# Antibody Fv designs against L-rhamnose mutarotase

Target, L-rhamnose mutarotase from Eubacteriales: MRIGRVVKVKADMKERYKQLHAKPWAEVTKAIHDCNIKNFSIYLKGELLFSYFEYIGDNYAQDMKALDELTKDWLKETDQCQEPVEGALEGELWSVMEEVFYQE

Starting Fv, numbered sequentially along each chain: VH: EVQLLESGGGLVQPGGSLRLSCAASGFTFSKTIMTWVRQAPGKGLEWVSSINNDGSSTYYADSVKGRFTISRDNSKNTLYLQMNSLRAEDTAVYYCAKIILDFYIGRAIGLWGRGTLVTVSS VL: DIQMTQSPSSLSASVGDRVTITCRASQSINGLLNWYQQKPGKAPKLLIYAASSLQSGVPSRFSGSGSGTDFTLTISSLQPEDFATYYCQQAFNYSGTFGQGTKLEIK

Folding the sequences together gives this model.
């Protein structure tokens, strides 16, 4: 299952965000792997962050709940840098994007 | 306090048209995904159509594609279903429904209206 | 299209019984499955989302489990108000396909 998402980075937190992801905490990289996520990448253009990852498990909701708990301190750091895009749904930080093209 | 109220149902002949309306209150309508679900008398639930928050994406069940059009007016907090070329098999209670998100991509119907009956009969 | 098959189609039980209802998807849906309760003449009500998450205000005697293609709704001790029709729904794509329903009747 392929997931593409978009969020805004706060203008004064852009450098902090890049610093955090240049040296991710070891527990975070382990948690991402253990929760069946692979090929995880994040792209920055202007004030937009685009993330892509592939989920390879069989219970996405359960694994995402476990990931959130395992990475809660990391998320406290990254959530400070992020804000919803315009047009985000109610309660959404990262907005999930519709896949319009895929080639193996 | 959160409410969805459907209207516009009634008796119509095959080949006819009806427009259903759904008045929303108690939540930020312009930030929600909305859906129509129908239930024929004595039968199960059938998804009909969904529309994203700004109306730019619409989705239809194959059974209604080309005949039904979902739309919304965010300035009036109102969801619509235009039903054309009605058939007997379209006879059902039509529910307006609000989607809630779960775990980033999960979609559930968190609130249902009371429904409006559409009867297609000659 | 993802097909959702519920079992059984109907079931009789007594107050206090433990009841299980199953739902099978025609393909893996990654735990993205909802359960609804509907009483006669009423709109459906969400019970469980994402296979196992209990909706706010739903009694703790309701629980959900499963992964891949096979999912279960469990009522640990039936109450008189639990006699209803239950529907599963896949939330894996925008189509939101429902199972055919399971009618739970008083014995």
């Amino acid at each position: 299952m392929r997931i593409g998402r978009v969020v805004k980075v706060k203008a004064d937190m852009k450098e902090r965000y890049k610093q955090l992801h240049a040296k991710p905490w070891a527990e975070v990289t382990k948690a991402i792997h253990d929760c069946n996520i692979k090929n995880f990448s994040i792209y920055l253009k202007g004030e937009l962050l685009f993330s892509y990852f592939e989920y390879i498990g069989d219970n996405y909701a359960q694994d995402m709940k476990a990931l959130d708990e395992l990475t809660k301190d990391w998320l406290k750091e990254t959530d400070q840098c992020q804000e919803p895009v315009e047009g985000a749904l109610e309660g959404e930080l990262w907005s999930v994007m519709e896949e319009v093209f895929y080639q193996e | 306090e959160v409410q969805l109220l459907e209207s516009g149902g009634g008796l119509v002949q095959p080949g006819g048209s009806l427009r259903l309306s759904c008045a929303a209150s108690g939540f930020t309508f312009s930030k929600t995904i909305m859906t129509w679900v129908r239930q024929a008398p004595g039968k199960g639930l059938e998804w009909v159509s969904s529309i994203n928050n700004d109306g730019s994406s619409t989705y239809y069940a194959d059974s209604v594609k080309g005949r039904f059009t979902i739309s919304r007016d965010n300035s009036k907090n109102t969801l619509y279903l235009q039903m054309n070329s009605l058939r007997a098999e379209d006879t059902a209670v039509y529910y307006c429904a609000k989607i809630i998100l779960d775990f980033y991509i999960g979609r559930a119907i968190g609130l249902w209206g009371r429904g409006t009956l559409v009867t297609v009969s000659s | 299209d993802i097909q959702m098959t519920q079992s059984p189609s109907s079931l009789s039980a007594s107050v206090g019984d433990r009841v299980t209802i199953t739902c099978r998807a025609s393909q893996s849906i990654n735990g993205l499955l909802n359960w609804y309760q509907q009483k006669p003449g009423k709109a459906p009500k969400l019970l469980i989302y994402a296979a196992s998450s209990l909706q706010s205000g739903v009694p703790s005697r309701f629980s959900g489990s499963g992964s891949g293609t096979d999912f279960t709704l469990t009522i640990s001790s039936l109450q008189p108000e639990d006699f209803a029709t239950y529907y599963c729904q896949q939330a894996f794509n925008y189509s939101g396909t429902f199972g055919q329903g399971t009618k739970l009747e008083i014995k």

All structures and outcomes here are computed predictions of the interface, and none has been checked by experiment.

## The helix face and its flanks

Round 1 makes heavy L101→V + F103→Y in CDR-H3, where L101 rests on target L89 and F103 on A61 and K65 of a target helix. The design ranks about level with the start, which remains the running best. Y103 adds target M64 and a backbone hydrogen bond to Y60, while V101 only grazes L89, so gain and loss may cancel.

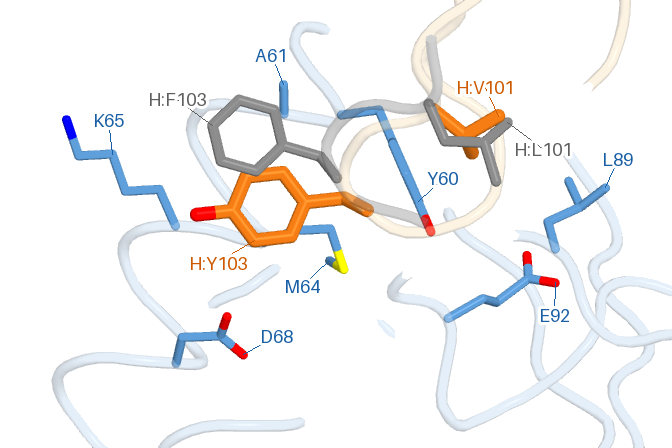
Heavy L101→V + F103→Y near target Y60, M64 and L89, with old side chains gray, new ones orange and target residues blue. Each close-up shows one of several predicted models, with close polar atoms joined by dashes; only those that persist from model to model count as bonds in the text.

Round 2 tries heavy I33→M + light F92→S, replacing contacts with target L89 and M1, respectively. Predicted affinity hardly changes. M33 still covers L89. S92 lets go of M1, but light L32 takes it up, perhaps compensating.

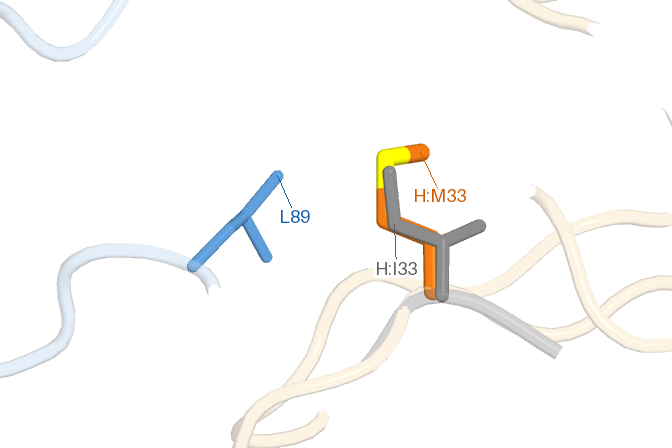
Heavy I33→M beside target L89.

In round 3, heavy F103→W + light N30→S alters the helix contact and a CDR-L1 residue that lies against target M1 and Y55, its backbone bonded to that of Y60. The predicted effect is neutral. S30 keeps all those contacts, and W103 moves to target M64 and D68. Heavy I105 loses its packing, possibly offset by new contacts at target E98.

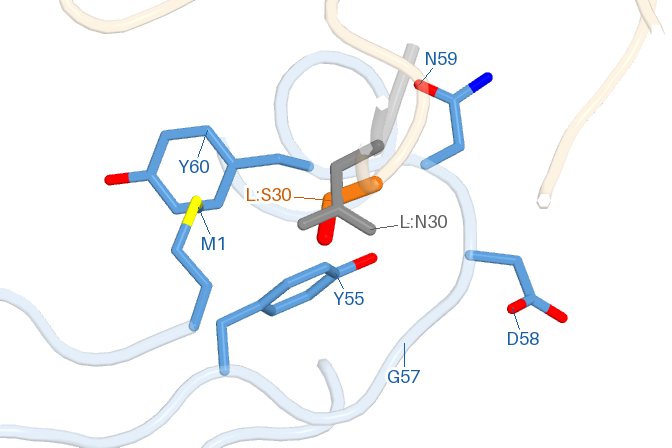
Light N30→S among target M1, Y55 and Y60.

Round 4 combines heavy F103→T + light G31→L; besides the ring on the helix, this replaces a glycine skimming target D58 and N59. It ranks far worse. The pose shifts, T103 scarcely reaches the helix, and L31 meets target M1 and Y55 as light N30 loses its backbone bond. Either lost bulk at 103 or added bulk at 31 could be responsible.

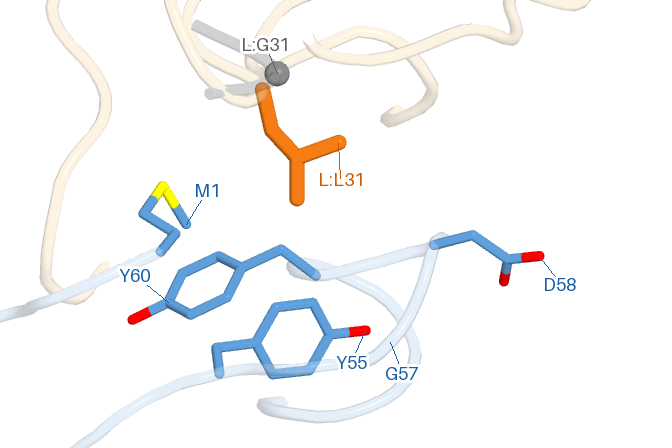
Light G31→L near target M1, Y55 and D58.

## CDR-H3 and the loop around target L89

Round 5 is heavy Y104→L + I105→G. Y104 brushes target R5 and V96, while I105 sits against M1, Y60 and V96. The design is less likely to bind, by the model. L104 turns to target A61 and M64, heavy F103 loses A61, and G105 has no steady contact. Removing a hydrophobic side chain while disturbing the loop is a plausible cause.

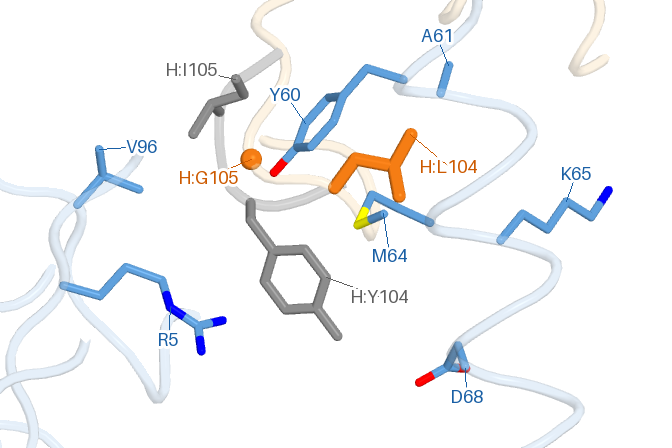
Heavy Y104→L + I105→G near target Y60, M64 and V96.

Round 6, heavy T32→K + Y104→H, changes two residues in only faint contact, T32 with target E90 and Y104 with R5 and V96. Predicted affinity is much lower. K32 forms a salt bridge with E90 and H104 hydrogen-bonds to target D68, but heavy F103 leaves A61 and K65. The polar gains apparently do not repay the disturbed packing.

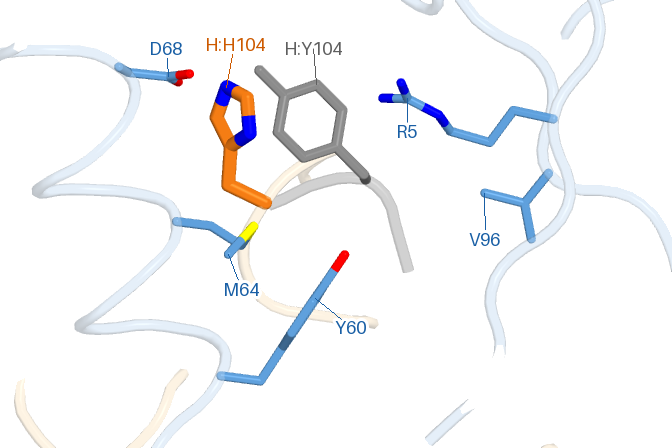
Heavy Y104→H with target R5, M64 and D68.

Round 7 introduces heavy N53→R + I105→V. N53, in CDR-H2, hydrogen-bonds to the backbone of target G87 and touches L89; I105 covers M1, Y60 and V96. This is far inferior by the score. The model cannot place the binder reliably, so there are no contacts to explain why.

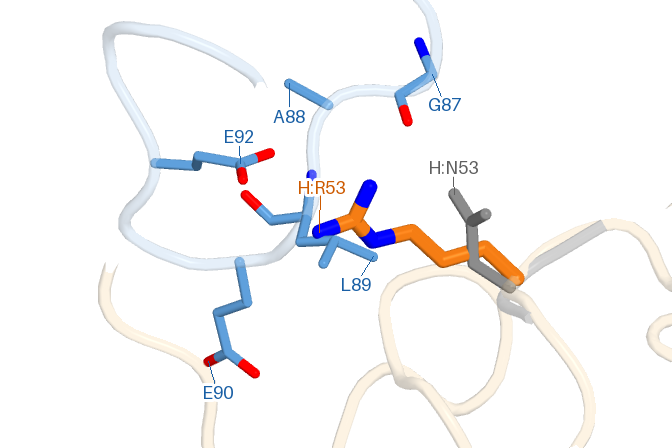
Heavy N53→R overlaid near target G87 and L89.

## CDR-L1 and the neighboring heavy-chain loops

Round 8 pairs heavy T32→S + light N30→Y, at the marginal contact with target E90 and the site against M1, Y55 and Y60. The predicted effect is positive, making this the running best. Y30 retains the asparagine's contacts, and S32 has no steady partner. Heavy K31 gains target L89, while heavy Y59 and light Y94 reach E98. A ring may cover M1 and Y55 more fully, though neither edit is tested alone.

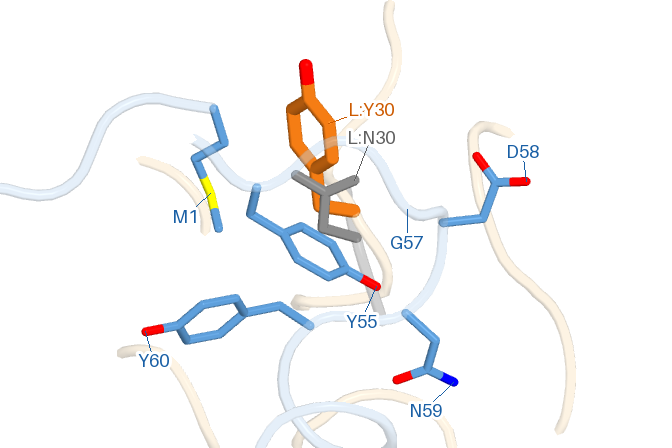
Light N30→Y against target M1, Y55 and Y60.

Round 9 applies heavy F103→Y + light A91→G. F103 now lies on target R5 and M64, and A91 has no steady contact. The design ranks better and becomes the running best. Y103 settles on target A61, M64 and K65 with a backbone bond to Y60, and heavy Y104 moves from M64 to E92. Better seating on the helix may help, but Y103 brought no net gain in round 1, so G91 or the changed background may matter.

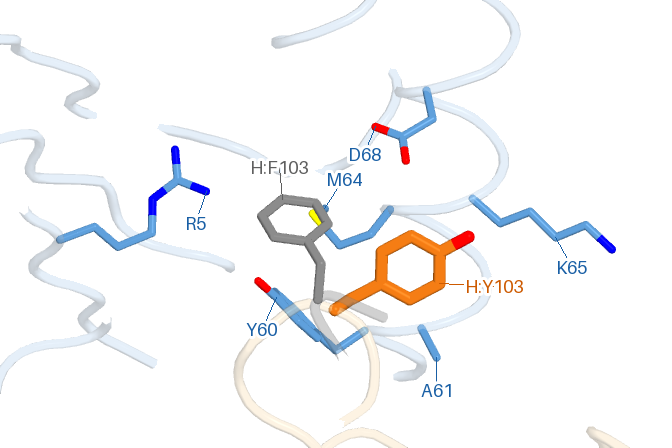
Heavy F103→Y beside target Y60, A61, M64 and K65.

Round 10 makes heavy I33→V + N53→Y. Both residues touch target L89, and N53 bonds to the G87 backbone. Predicted affinity is lower. Both replacements still reach L89, but Y53 merely leans on G87, suggesting that a ring is a poor substitute for the hydrogen bond. The shorter V33 may also contribute.

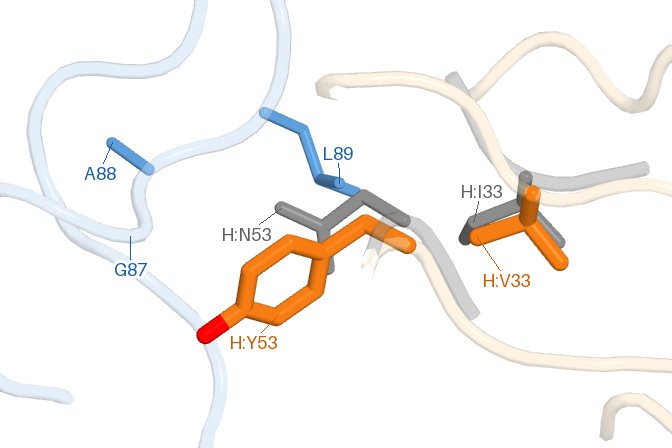
Heavy I33→V + N53→Y at target G87 and L89.

In round 11, heavy K31→G + Y104→W, K31 starts on target L89 and E90, with a backbone bond to the latter, and Y104 on E92 and W94. The model finds this much less likely to bind. The pose shifts and G31 disengages. W104 crosses to target Y60, M64 and D68 as heavy Y103 loses A61 and K65, so two anchors seem to suffer together.

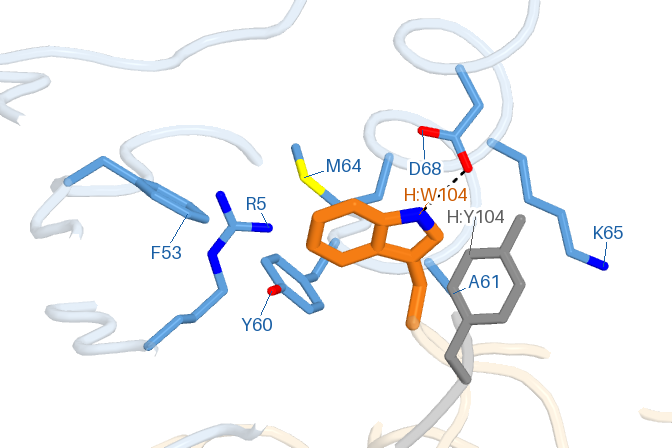
Heavy Y104→W near target Y60, M64 and D68.

Round 12, heavy Y103→E + light Y30→L, replaces the tyrosine on the helix and the one on target M1 and Y55. The predicted effect is strongly negative. In a different pose, E103 touches target E92, and L30 lacks both Y55 and the backbone bond to Y60. A carboxylate probably suits the nonpolar A61 and M64 surface poorly, although L30 may share the blame.

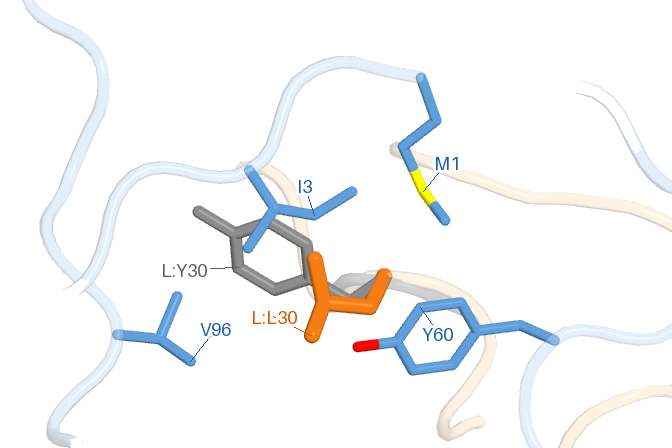
Light Y30→L near target M1, I3 and Y60.

Round 13 tests heavy I33→E + light Y30→R, at the contacts with target L89 and with M1, Y55 and Y60. It ranks far below the running best. R30 preserves its contacts and adds a bond to the target G57 backbone, while E33 stays on L89. The likely cost is placing charges against hydrophobic side chains.

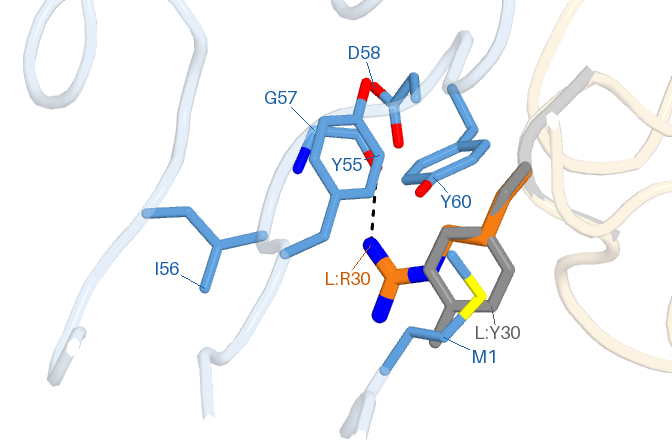
Light Y30→R among target M1, Y55, G57 and Y60.

Round 14 is heavy S32→E + S57→G. S32 grazes target L89 and E90, and S57 hydrogen-bonds to E98. By the score, the result is greatly inferior. G57 loses that bond, though heavy Y59 supplies another. E32 sits near E90, where like charges may repel, but the contacts do not settle the cause.

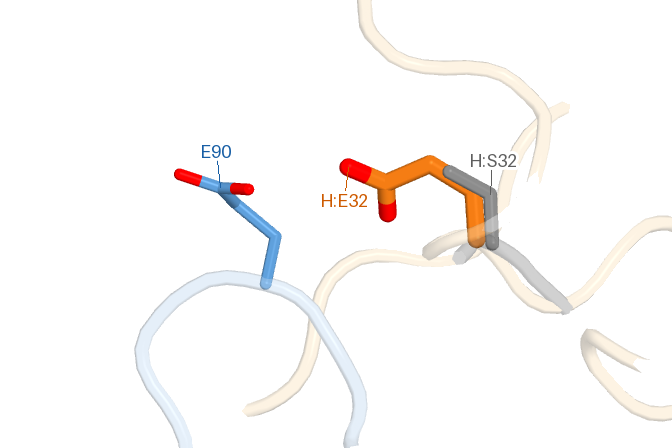
Heavy S32→E near target E90.

## CDR-H3 between the helix and the strands

Round 15 makes heavy Y104→F + I105→N, where Y104 touches target E92 and W94, and I105 touches I3, Y60 and V96. It ranks worse. F104 swings onto the helix, heavy Y103 loses target A61 and K65, and N105 only skims A61. The amide appears unable to replace isoleucine, and 104 may again be competing with 103.

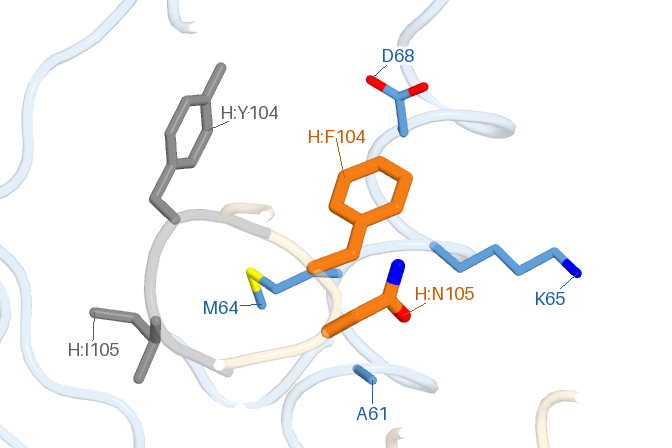
Heavy Y104→F + I105→N by target A61, M64, K65 and D68.

Round 16 tries heavy L101→V + D102→I, with L101 on target L89 and D102 just reaching A61. Predicted affinity is higher, and this is the new running best. Neither replacement makes much contact, but heavy Y104 gains target R5, V96 and a hydrogen bond to the W94 backbone. The benefit seems indirect, perhaps through loop shape or removal of a charge.

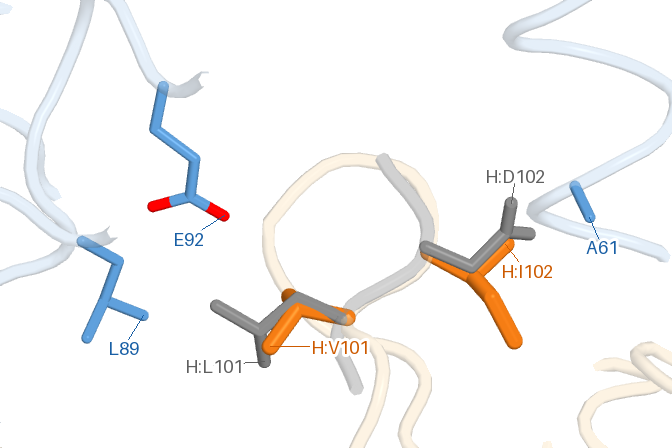
Heavy L101→V + D102→I near target A61, L89 and E92.

Round 17 is heavy Y103→L + Y104→L. Y103 covers target Y60, A61, M64 and K65, and Y104 covers R5, E92, W94 and V96. The design is about as likely to bind, by the model, and the running best stands. L103 keeps the backbone bond and most helix contacts, while L104 lies on target R5, F53 and V96. Hydrophobic bulk in the same places seems sufficient without rings.

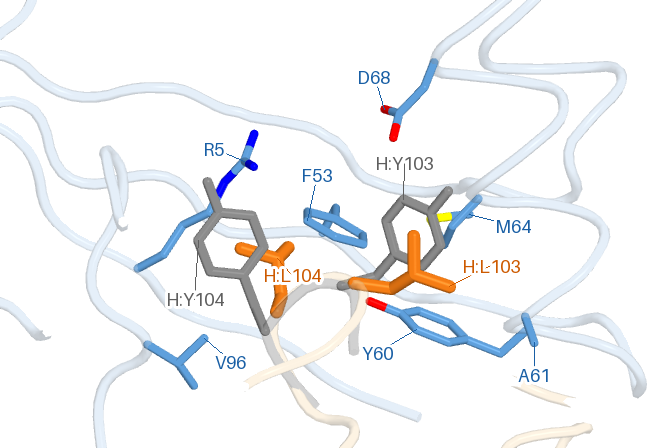
Heavy Y103→L + Y104→L among target R5, F53, M64 and V96.

## What the target asks of a binder

The best design comes from round 16 and carries heavy T32→S + L101→V + D102→I + F103→Y and light N30→Y + A91→G. It ranks far better than the start, and its interface is predicted with confidence.

Its sequence: VH: EVQLLESGGGLVQPGGSLRLSCAASGFTFSKSIMTWVRQAPGKGLEWVSSINNDGSSTYYADSVKGRFTISRDNSKNTLYLQMNSLRAEDTAVYYCAKIIVIYYIGRAIGLWGRGTLVTVSS VL: DIQMTQSPSSLSASVGDRVTITCRASQSIYGLLNWYQQKPGKAPKLLIYAASSLQSGVPSRFSGSGSGTDFTLTISSLQPEDFATYYCQQGFNYSGTFGQGTKLEIK

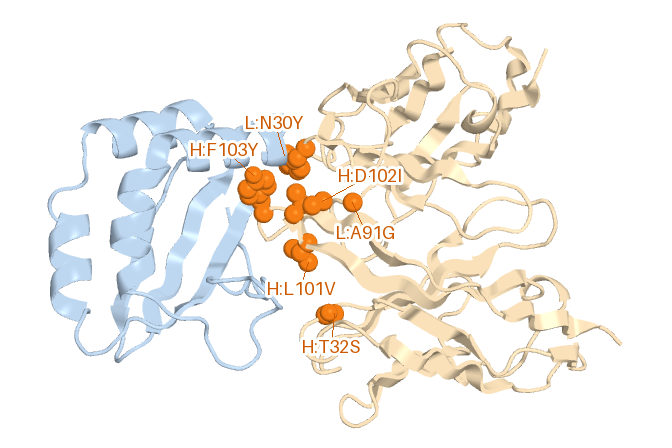
The final complex, with the target pale blue, the binder pale orange and side chains that differ from the start as orange spheres.

The predictions favor three hydrophobic heavy-chain side chains: tyrosine or leucine at 103 on the target's Y60–K65 helix, tyrosine or leucine at 104 toward R5 and V96, and isoleucine at 105 against M1, I3, Y60 and V96. At the target's G87–E90 loop, they favor keeping heavy K31 and N53 with their bonds to the backbone, and isoleucine or methionine at 33 on L89. In the light chain, the favored arrangement is Y30 on target M1 and Y55, backbone-bonded to Y60, with G31 and G68 bonded to the backbone of D58.

Since every round pairs two edits, the warnings are inferences. The predictions disfavor charges at heavy 32, 33 and 103 or light 30, small or polar replacements for heavy I105, bulk at heavy 53 or light 31, and edits that send heavy 104 onto the helix at the expense of 103. A new salt bridge or hydrogen bond alone is no sign of higher predicted affinity.